Substitutions in a nanobody against a YprB ribonuclease H-like protein

The target was the YprB ribonuclease H-like domain-containing protein from the Patescibacteria group.

Target sequence: MKPNHIVLDLETQNLFSDVGGKGNLHKLLVSVAGVYSYNSDQFLIYKEAEMPELEKLLRQTDLIIGFNIRHFDLLVLQKYISFDLARIPTLDIMADIVNQVGYRVSLDDVVFATLGNKKSAHGLLAVQYWREGRLDELKNYCLDDVRLTRDLYEHGAKSGEIRFMARDANMPYMKSLNVNWEKYLNGRSTSSPVIQSSLGF

Starting nanobody, numbered sequentially rather than by an antibody scheme: QVQLQESGGGLVQAGGSLRLSCVASGRISSSRPMVWFRQAPGKERKFVAAIKDDTTNYAESVKGRFTISRDNAKNTVHLQMNSLKPEDTAVYYCHSGWKKDPDEYWGKGTQVTVSS

Predicted starting complex, target first:
């Protein structure tokens, strides 16, 4: 039986500043949760009211792949889920970067330097999309992040490295980081099939 | 620790223009997003415009009237506001940070008042 791996990204209805700062993460509310499931080869989207359906998926999940999920997404999601999410193994790409260089970077920067992809929308627009009821734009933005996170993971797993423009010296330079993600590919297809953008729209 | 300070607010007649500035006291990477928000009395703080590297984004209500720009040499972000409307009356805040990152910086805000 293949391990059940997912890529997860969460968008919130509000920002830290809307809830009084980082000590109030528990007050952040999910607007949408985006998932790519390797077992079904599908992109999925879950609204706040659909957290019971997301919980069913998570109970069958052997690895959650994401960017900053240990310190953000899973902590926000926990109040919606009846079991301890910390029991699910994670690959947090941000955590792996921080462990090597001691500072945080954006998903956009790592994806651009590693894959050459540029996002068309600024990440803080997601809360505005929610407030304005622009749900299709919010879903598309969320699933783009899921797709880019998946593509970044697959690149790192296959090539053994990811890149970003580092600023920890006098001049910016391209920094390559070794990653040890090939161990997550055991018994699983590594092909990146057609993007199923019609799911969750 | 970075501190952000806005300037350039004030009272202006409808149809007029203002230029806001936000100066950062410490080094901020050009890849770190800089954002303008605004908050009208009794309302939620709302996104206005953002700049990251060469990419800009605008709220629908300000497209075509407002322009965000960055002067990296001066560690400054500007918001040019043209064709101002009474609905633009708000405190305007400068912000830098990523959406999921608690290491975010806010200015204290500058008042913009647009009279009819």
């Amino acid at each position: 039986m293949k391990p059940n791996h997912i890529v997860l990204d969460l968008e919130t209805q509000n920002l830290f500043s809307d809830v009084g700062g980082k000590g109030n993460l528990h007050k952040l509310l999910v607007s949408v949760a985006g998932v790519y499931s390797y077992n079904s080869d599908q992109f999925l989207i879950y609204k706040e009211a659909e957290m019971p359906e997301l919980e069913k998926l998570l109970r069958q999940t052997d690895l959650i792949i994401g960017f900053n999920i240990r310190h953000f997404d899973l902590l926000v999601l926990q109040k919606y889920i009846s079991f301890d999410l910390a029991r699910i193994p994670t690959l947090d790409i941000m955590a792996d970067i921080v462990n090597q260089v001691g500072y945080r970077v954006s998903l956009d920067d790592v994806v651009f330097a590693t894959l050459g992809n540029k996002k068309s929308a600024h990440g803080l627009l997601a809360v505005q999309y929610w407030r304005e009821g622009r749900l299709d734009e919010l879903k598309n933005y969320c699933l783009d992040d899921v797709r880019l996170t998946r593509d970044l993971y697959e690149h790192g797993a296959k090539s053994g490295e990811i890149r970003f423009m580092a600023r920890d010296a006098n001049m910016p330079y391209m920094k390559s980081l070794n990653v040890n993600w090939e161990k997550y590919l055991n018994g699983r297809s590594t092909s990146s099939p057609v993007i199923q953008s019609s799911l969750g729209f | 620790q970075v501190q952000l300070q806005e300037s350039g607010g004030g009272l202006v007649q409808a149809g007029g223009s203002l230029r806001l500035s936000c100066v950062a006291s410490g080094r901020i990477s050009s890849s770190r997003p800089m954002v303008w928000f605004r908050q009208a009395p009794g309302k939620e703080r709302k996104f206005v415009a953002a700049i990251k590297d060469d990419t800009t984004n605008y709220a629908e209500s300000v497209k075509g009237r407002f322009t965000i720009s960055r002067d990296n040499a001066k560690n400054t972000v500007h918001l040019q506001m043209n064709s101002l409307k009474p609905e633009d009356t708000a405190v305007y805040y400068c912000h830098s940070g990523w959406k999921k990152d608690p290491d975010e910086y806010w200015g204290k805000g500058t008042q913009v008042t647009v009279s009819s």

All structures and binding changes described here were predicted by computation, not observed in experiments.

Round 1 made the nanobody substitutions Asp53Asn, Asn57Tyr and Trp98Tyr. In CDR2, Asp53 lay near the target's like-charged Asp109, and Asn57 touched target Leu125. In CDR3, Trp98 rested against target Ser106. Predicted binding was stronger, and this design became the incumbent, the best so far and the basis for further substitutions. Asn53 now hydrogen bonded to target Asp109, Tyr57 lay along target Ser120, Ala121 and His122, and Tyr98 kept the Ser106 contact. Relief of charge repulsion and a broader aromatic surface probably helped, though their effects could not be separated.

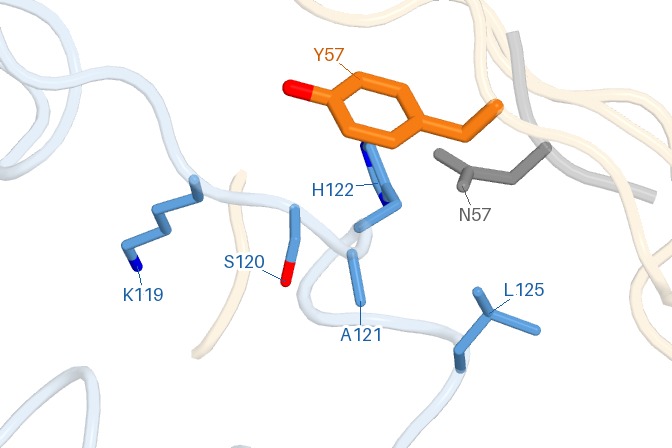
Asn57Tyr near target Ser120, Ala121, His122 and Leu125, with the old side chain gray, the new one orange and target residues blue. Each close-up shows one of several predicted models, with close polar atoms joined by dashes; the discussion ignores those that don't recur across predictions.

Round 2 tried Tyr57His, Lys99His and Glu104Leu. Tyr57 covered target residues 120 to 122. In CDR3, Lys99 formed salt bridges with target Glu11 and Asp145, and Glu104 hydrogen bonded to the backbone of target Ser17. The calculation strongly disfavored the variant, and the incumbent stayed. No reliable binding arrangement emerged. Mostly neutral histidine would replace lysine's salt bridges poorly, and a leucine side chain cannot hydrogen bond, so either loss may have mattered.

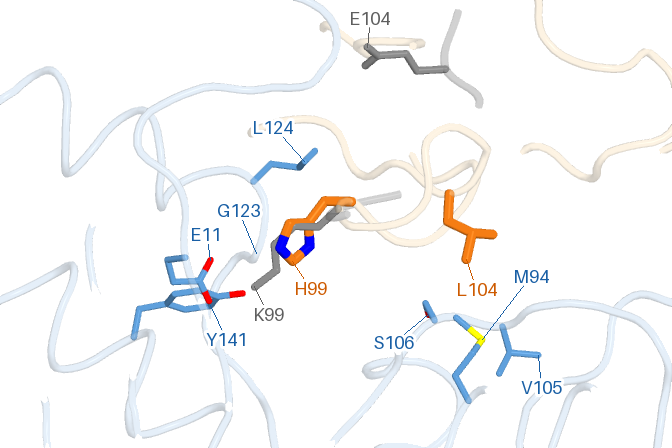
Lys99His and Glu104Leu, with target Glu11, Ser106, Leu124 and Tyr141.

Round 3 changed CDR3 through Lys99Trp, Asp101Glu and Pro102Tyr. Besides making its salt bridges, Lys99 sat near the target's positive Lys119. Asp101 paired with target Arg104, and Pro102 touched target Phe16 and Lys22. The set was predicted to strengthen binding and became the new incumbent, keeping the round 1 substitutions.

The nanobody shifted on the target. Trp99 nestled among target Leu15, Phe16, Leu28, Phe72 and Leu124. Glu101 lay against target Phe67, Met94 and Ser106 and hydrogen bonded to the Leu107 backbone. Tyr102 kept proline's partners, added target Asn68, His71 and Arg104, and hydrogen bonded to the His71 backbone. Burying large rings plausibly repaid the lost salt bridges, especially as the nanobody's Lys100 still engaged the target's acidic residues.

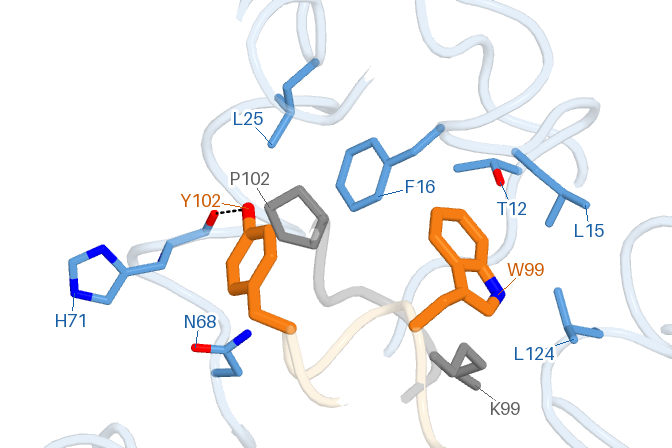
Lys99Trp and Pro102Tyr, with target Leu15, Phe16, Asn68, His71 and Leu124.

Round 4 combined Pro33Leu, Lys100Met and Tyr102Pro. Pro33 in CDR1 rested on target His122. Lys100 formed salt bridges with target Asp9 and Glu11 and hydrogen bonded to the Leu10 backbone, while Tyr102 lay between target Phe16 and His71, among others. The variant was much less likely to bind, by the model, and was dropped. Its placement was uncertain. Methionine has roughly lysine's length without its charge, and restoring proline removed a broad ring, so both could have contributed.

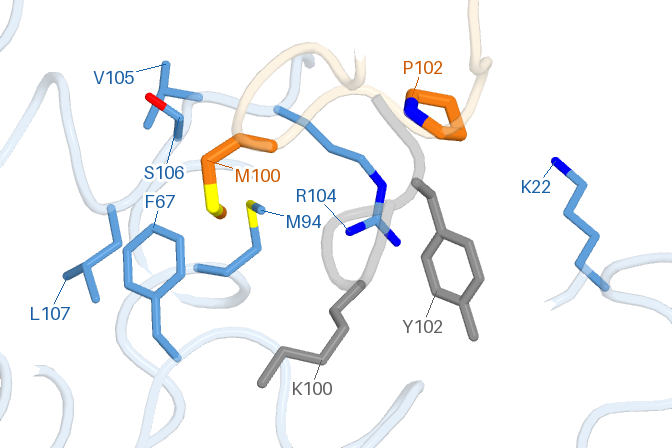
Lys100Met and Tyr102Pro superposed on the incumbent's pose, with target Lys22, Phe67, Met94 and Arg104.

Round 5 introduced Tyr57Asn, His95Asn and Trp99Tyr. Tyr57 now hydrogen bonded to the backbone of target Ser120 and touched Ala121 and Leu125. His95, at the base of CDR3, met target Leu124, as did Trp99 in its hydrophobic pocket. Predicted binding was far weaker, leaving the incumbent in place. The model could not settle on a complex. All the replacements were smaller, which may have loosened the fit around target Leu124 and Leu125.

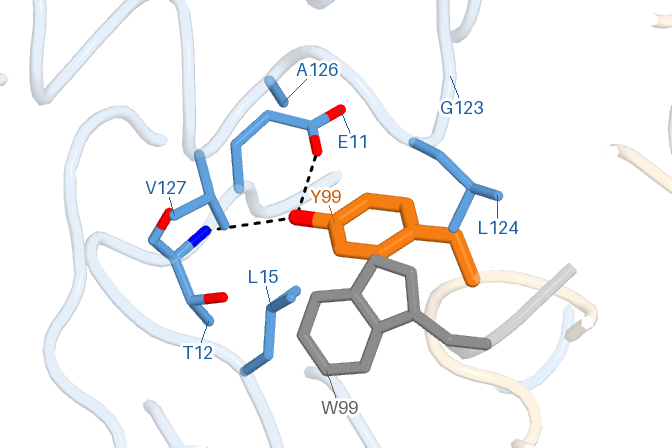
Trp99Tyr, with target Glu11, Thr12, Leu15 and Leu124.

Round 6 tested Met34Ser, Glu101Asp and Tyr102Phe. Met34 in CDR1 had no consistent target contact, while Glu101 and Tyr102 bonded to the target backbone at Leu107 and His71, respectively. These substitutions were expected to hurt binding and were not kept. Ser34 also made no lasting contact. Asp101 retained its backbone bond but lost target Ser106, and Phe102 kept much of the packing but lacked the hydroxyl needed to bond to His71. That bond may have been valuable, although replacing the normally buried Met34 could also have disturbed the nanobody itself.

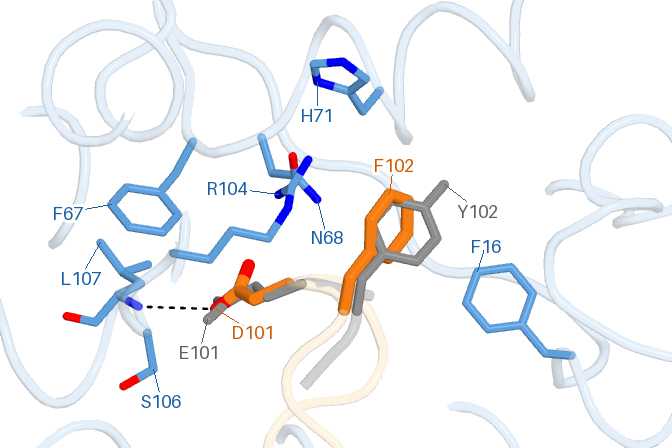
Tyr102Phe and Glu101Asp, with target Phe16, Phe67, His71 and Leu107.

Round 7 brought together Tyr57His, Trp99Tyr and Glu101Asp. Tyr57 and Glu101 bonded to the target backbone at Ser120 and Leu107, and Trp99 occupied the hydrophobic pocket. The model predicted a large loss of binding, so the incumbent stood. His57 lost the Ser120 bond. Tyr99 hydrogen bonded to target Glu11 and Thr12 but left Phe16, Leu28 and Phe72, and Asp101 traded its contacts for a salt bridge with target Arg104. The new polar interactions apparently did not make up for what was surrendered.

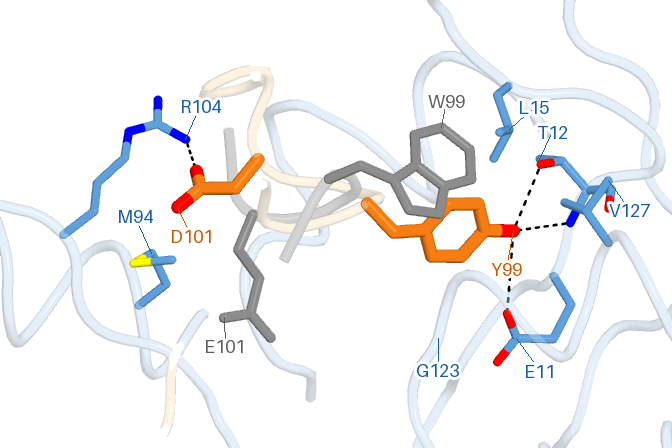
Trp99Tyr and Glu101Asp, with target Glu11, Thr12, Leu15 and Arg104.

Round 8 made Pro33Lys, Ala59Asp and Gly97Arg. Pro33 touched target His122, the backbone of Gly97 in CDR3 hydrogen bonded to that same histidine, and Ala59 in CDR2 grazed target Gln128. Binding was predicted to weaken sharply, and the variant was set aside. No dependable pose was found. Long, charged side chains may have crowded His122, and replacing proline and glycine could have altered the loop shapes.

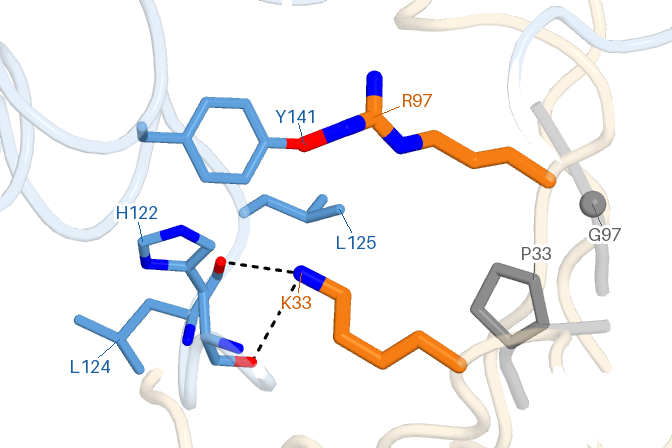
Pro33Lys and Gly97Arg, with target His122, Leu124 and Leu125.

Round 9 tried Ser31Tyr, Asn53Val and Tyr102Gln. Ser31 in CDR1 only brushed target Asp108 and Asp109, and Asn53 by now lay lightly against target Lys118 and Lys119. Tyr102 had extensive contacts around target His71. The combination was heavily disfavored by the calculation and discarded. The binding geometry was unresolved. Losing the ring at 102 seemed the likeliest cause, though a bulky residue at 31 might also have interfered.

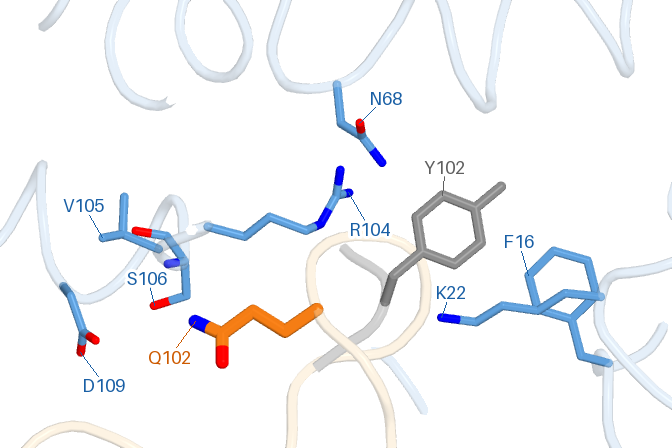
Tyr102Gln, with target Phe16, Lys22, Asn68 and Arg104.

Round 10 combined Ser31Thr, Ala59Val and Lys100Asn. Ser31 and Ala59 sat at the margins of the interface, whereas Lys100 paired with target Asp9 and Glu11. Predicted binding fell steeply, and the incumbent remained. The model gave no trustworthy complex. Since the peripheral changes were modest, suspicion fell on short, neutral asparagine, which could not reproduce lysine's salt bridges.

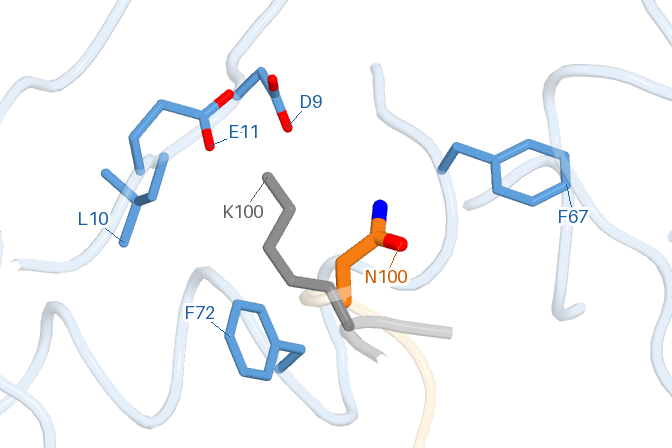
Lys100Asn, with target Asp9, Leu10, Glu11 and Phe72.

Round 11 tested Lys52Arg, Tyr57Asn and Trp99Tyr. Lys52 in CDR2 formed a salt bridge with target Asp108 and hydrogen bonded to the Lys119 backbone. Tyr57 bonded to target Ser120, and Trp99 reached as far as target Leu28. The variant was less likely to bind, by the model, and was not adopted. Arg52 kept the salt bridge but lost the backbone bond, Asn57 touched only target Leu125, and Tyr99 stayed in the pocket without reaching Leu28. The nanobody's Tyr98 also lost target Ser106 and Asp108.

Round 5 had shared Tyr57Asn and Trp99Tyr yet fared much worse in the prediction. This hinted that His95 mattered, although the designs also differed at position 52.

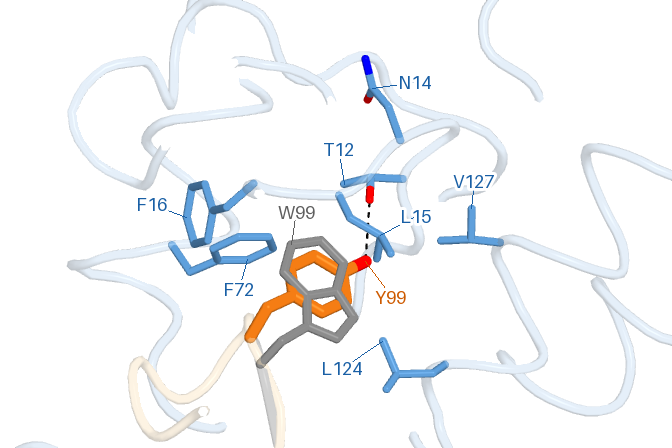
Trp99Tyr, with target Thr12, Leu15, Phe16, Phe72 and Leu124.

Round 12 introduced Tyr57Met, His95Thr and Glu104Asp. Tyr57 spanned target Ser120, Ala121 and Leu125, His95 met target Leu124, and Glu104 scarcely reached target Phe16. The set was expected to hurt binding badly and was rejected. The nanobody could not be placed with confidence. Losing the rings at 57 and 95 was a more plausible explanation than shortening a peripheral acid.

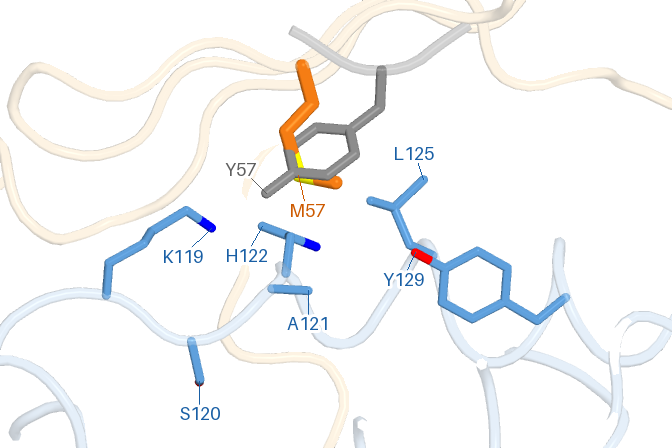
Tyr57Met, with target Ser120, Ala121, His122 and Leu125.

Round 13 made Tyr57His, Tyr98Leu and Lys100Asn. Tyr57 bonded to target Ser120, Tyr98 touched target Ser106 and hydrogen bonded to Asp108, and Lys100 held target Asp9 and Glu11. The calculation gave much weaker binding, and the incumbent was retained. The nanobody adopted a different pose, with His57 on target Leu124, Leu98 along target residues 104 to 106, and Asn100 hydrogen bonded to target Glu11 and Tyr141. These contacts appeared to be poor replacements for the salt bridges and tyrosine hydrogen bonds.

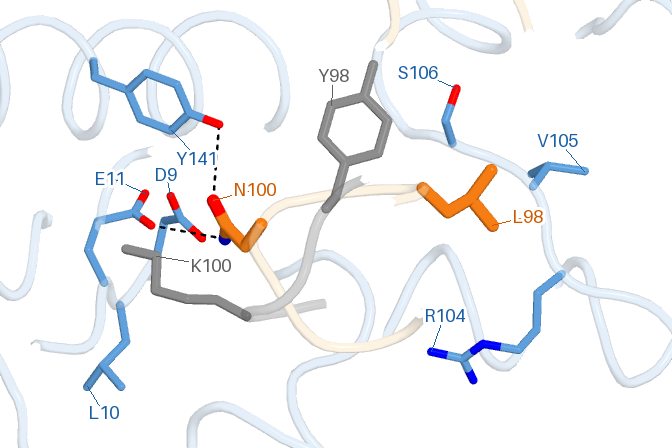
Lys100Asn and Tyr98Leu with the incumbent superposed on the variant, showing target Asp9, Glu11, Arg104, Ser106 and Tyr141.

Round 14 tried Ser31Asp, Glu101Asn and Tyr102Phe. Ser31 skirted target Asp108 and Asp109, while Glu101 and Tyr102 bonded to the target backbone at Leu107 and His71. Predicted binding was weaker, so nothing was carried forward. Asp31 placed a negative charge near target Asp109. Asn101 bonded to the backbone of target Val105 instead and lost Phe67 and Ser106, and Phe102 again lacked the His71 bond. Repulsion and reduced contact could both have contributed.

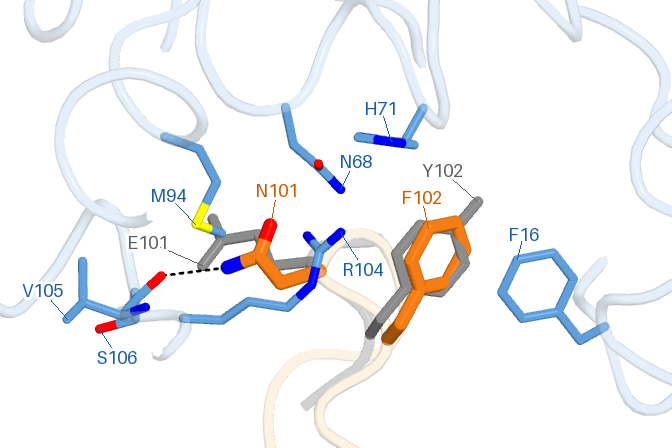
Tyr102Phe and Glu101Asn, with target Phe16, His71, Met94 and Val105.

Round 15 combined Asn53Gln, Tyr58Asn and Trp99Ile. Asn53 grazed the target, Tyr58 in CDR2 had no persistent contact, and Trp99 filled the pocket lined by target Leu15, Phe16, Leu28, Phe72 and Leu124. The substitutions were predicted to weaken binding and were dropped. Gln53 and Asn58 contributed little contact, while Ile99 touched only Phe16. This suggested that the pocket needed size as well as hydrophobicity.

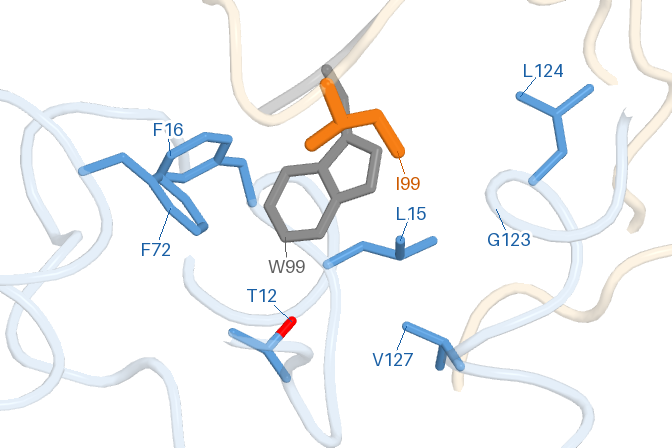
Trp99Ile, with target Leu15, Phe16, Phe72 and Leu124.

Round 16 tested Ser31Ala, Lys52Gly and Gly97Leu. Ser31 was marginal, Lys52 linked target Asp108 and Lys119, and Gly97 bonded through its backbone to target His122. The model strongly disfavored this variant, and the incumbent held. No convincing complex formed in the prediction. Glycine at 52 removed the salt-bridging side chain, and leucine at 97, like arginine earlier, may have lacked room.

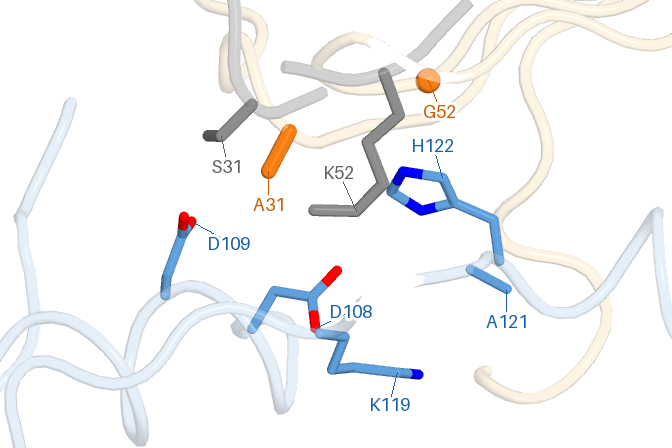
Lys52Gly and Ser31Ala, with target Asp108, Asp109 and Lys119.

Round 17 introduced Lys52Gln, His95Ile and Tyr98Arg. Lys52 and Tyr98 both engaged target Asp108, and His95 touched target Leu124. Binding was expected to be far weaker, and the variant was not kept. Its pose remained undetermined. Arginine might in principle have paired with Asp108, but any such benefit seemingly failed to offset losing the lysine and both rings.

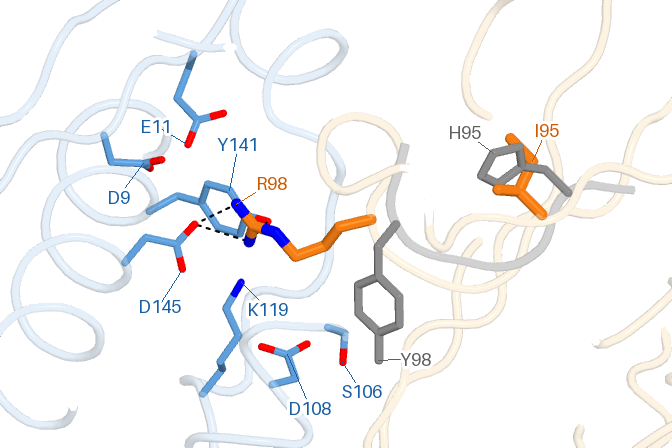
Tyr98Arg and His95Ile, with target Asp9, Glu11, Ser106 and Asp108.

The best design overall was that of round 3, carrying Asp53Asn, Asn57Tyr, Trp98Tyr, Lys99Trp, Asp101Glu and Pro102Tyr. Its predicted binding was far stronger than the starting nanobody's, and its interface was modelled with confidence.

Final sequence: QVQLQESGGGLVQAGGSLRLSCVASGRISSSRPMVWFRQAPGKERKFVAAIKNDTTYYAESVKGRFTISRDNAKNTVHLQMNSLKPEDTAVYYCHSGYWKEYDEYWGKGTQVTVSS

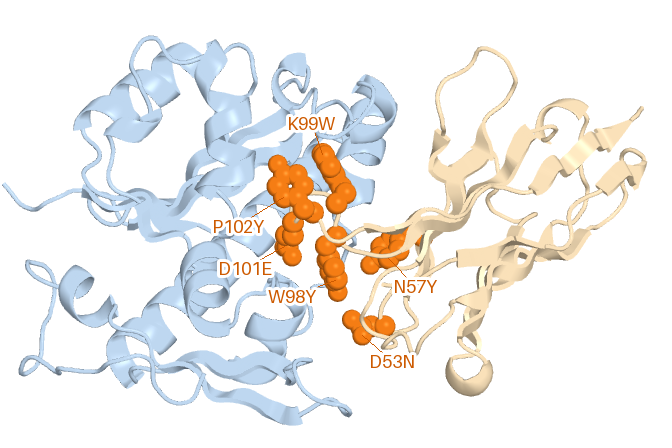
The whole final complex, with the target pale blue, the nanobody pale orange and side chains that differ from the start as orange spheres.

Because substitutions always came in groups, the preferences at single positions remained inferences. The predictions favored an interface centered on the nanobody's CDR3: tryptophan at 99 for the target's hydrophobic pocket, lysine at 100 for target Asp9 and Glu11, glutamate at 101 reaching the target's Leu107 backbone, and tyrosine at 102 offering both a ring and a bond to the target's His71 backbone. Around this core they favored Lys52 and Tyr98 facing target Asp108, Tyr57 beside target Ser120, and a neutral residue at 53. They also favored keeping Pro33, Gly97 and His95 against target His122 and Leu124, with framework Phe37, Phe47 and Glu44 meeting target Leu15, Leu125 and Arg131, respectively.

The changes to avoid, by these predictions, were shrinking the aromatic residues at 57, 99 and 102, removing the tyrosine hydroxyls, neutralizing Lys52 or Lys100, replacing His95, adding bulk at 33 or 97, and placing an acid near target Asp109.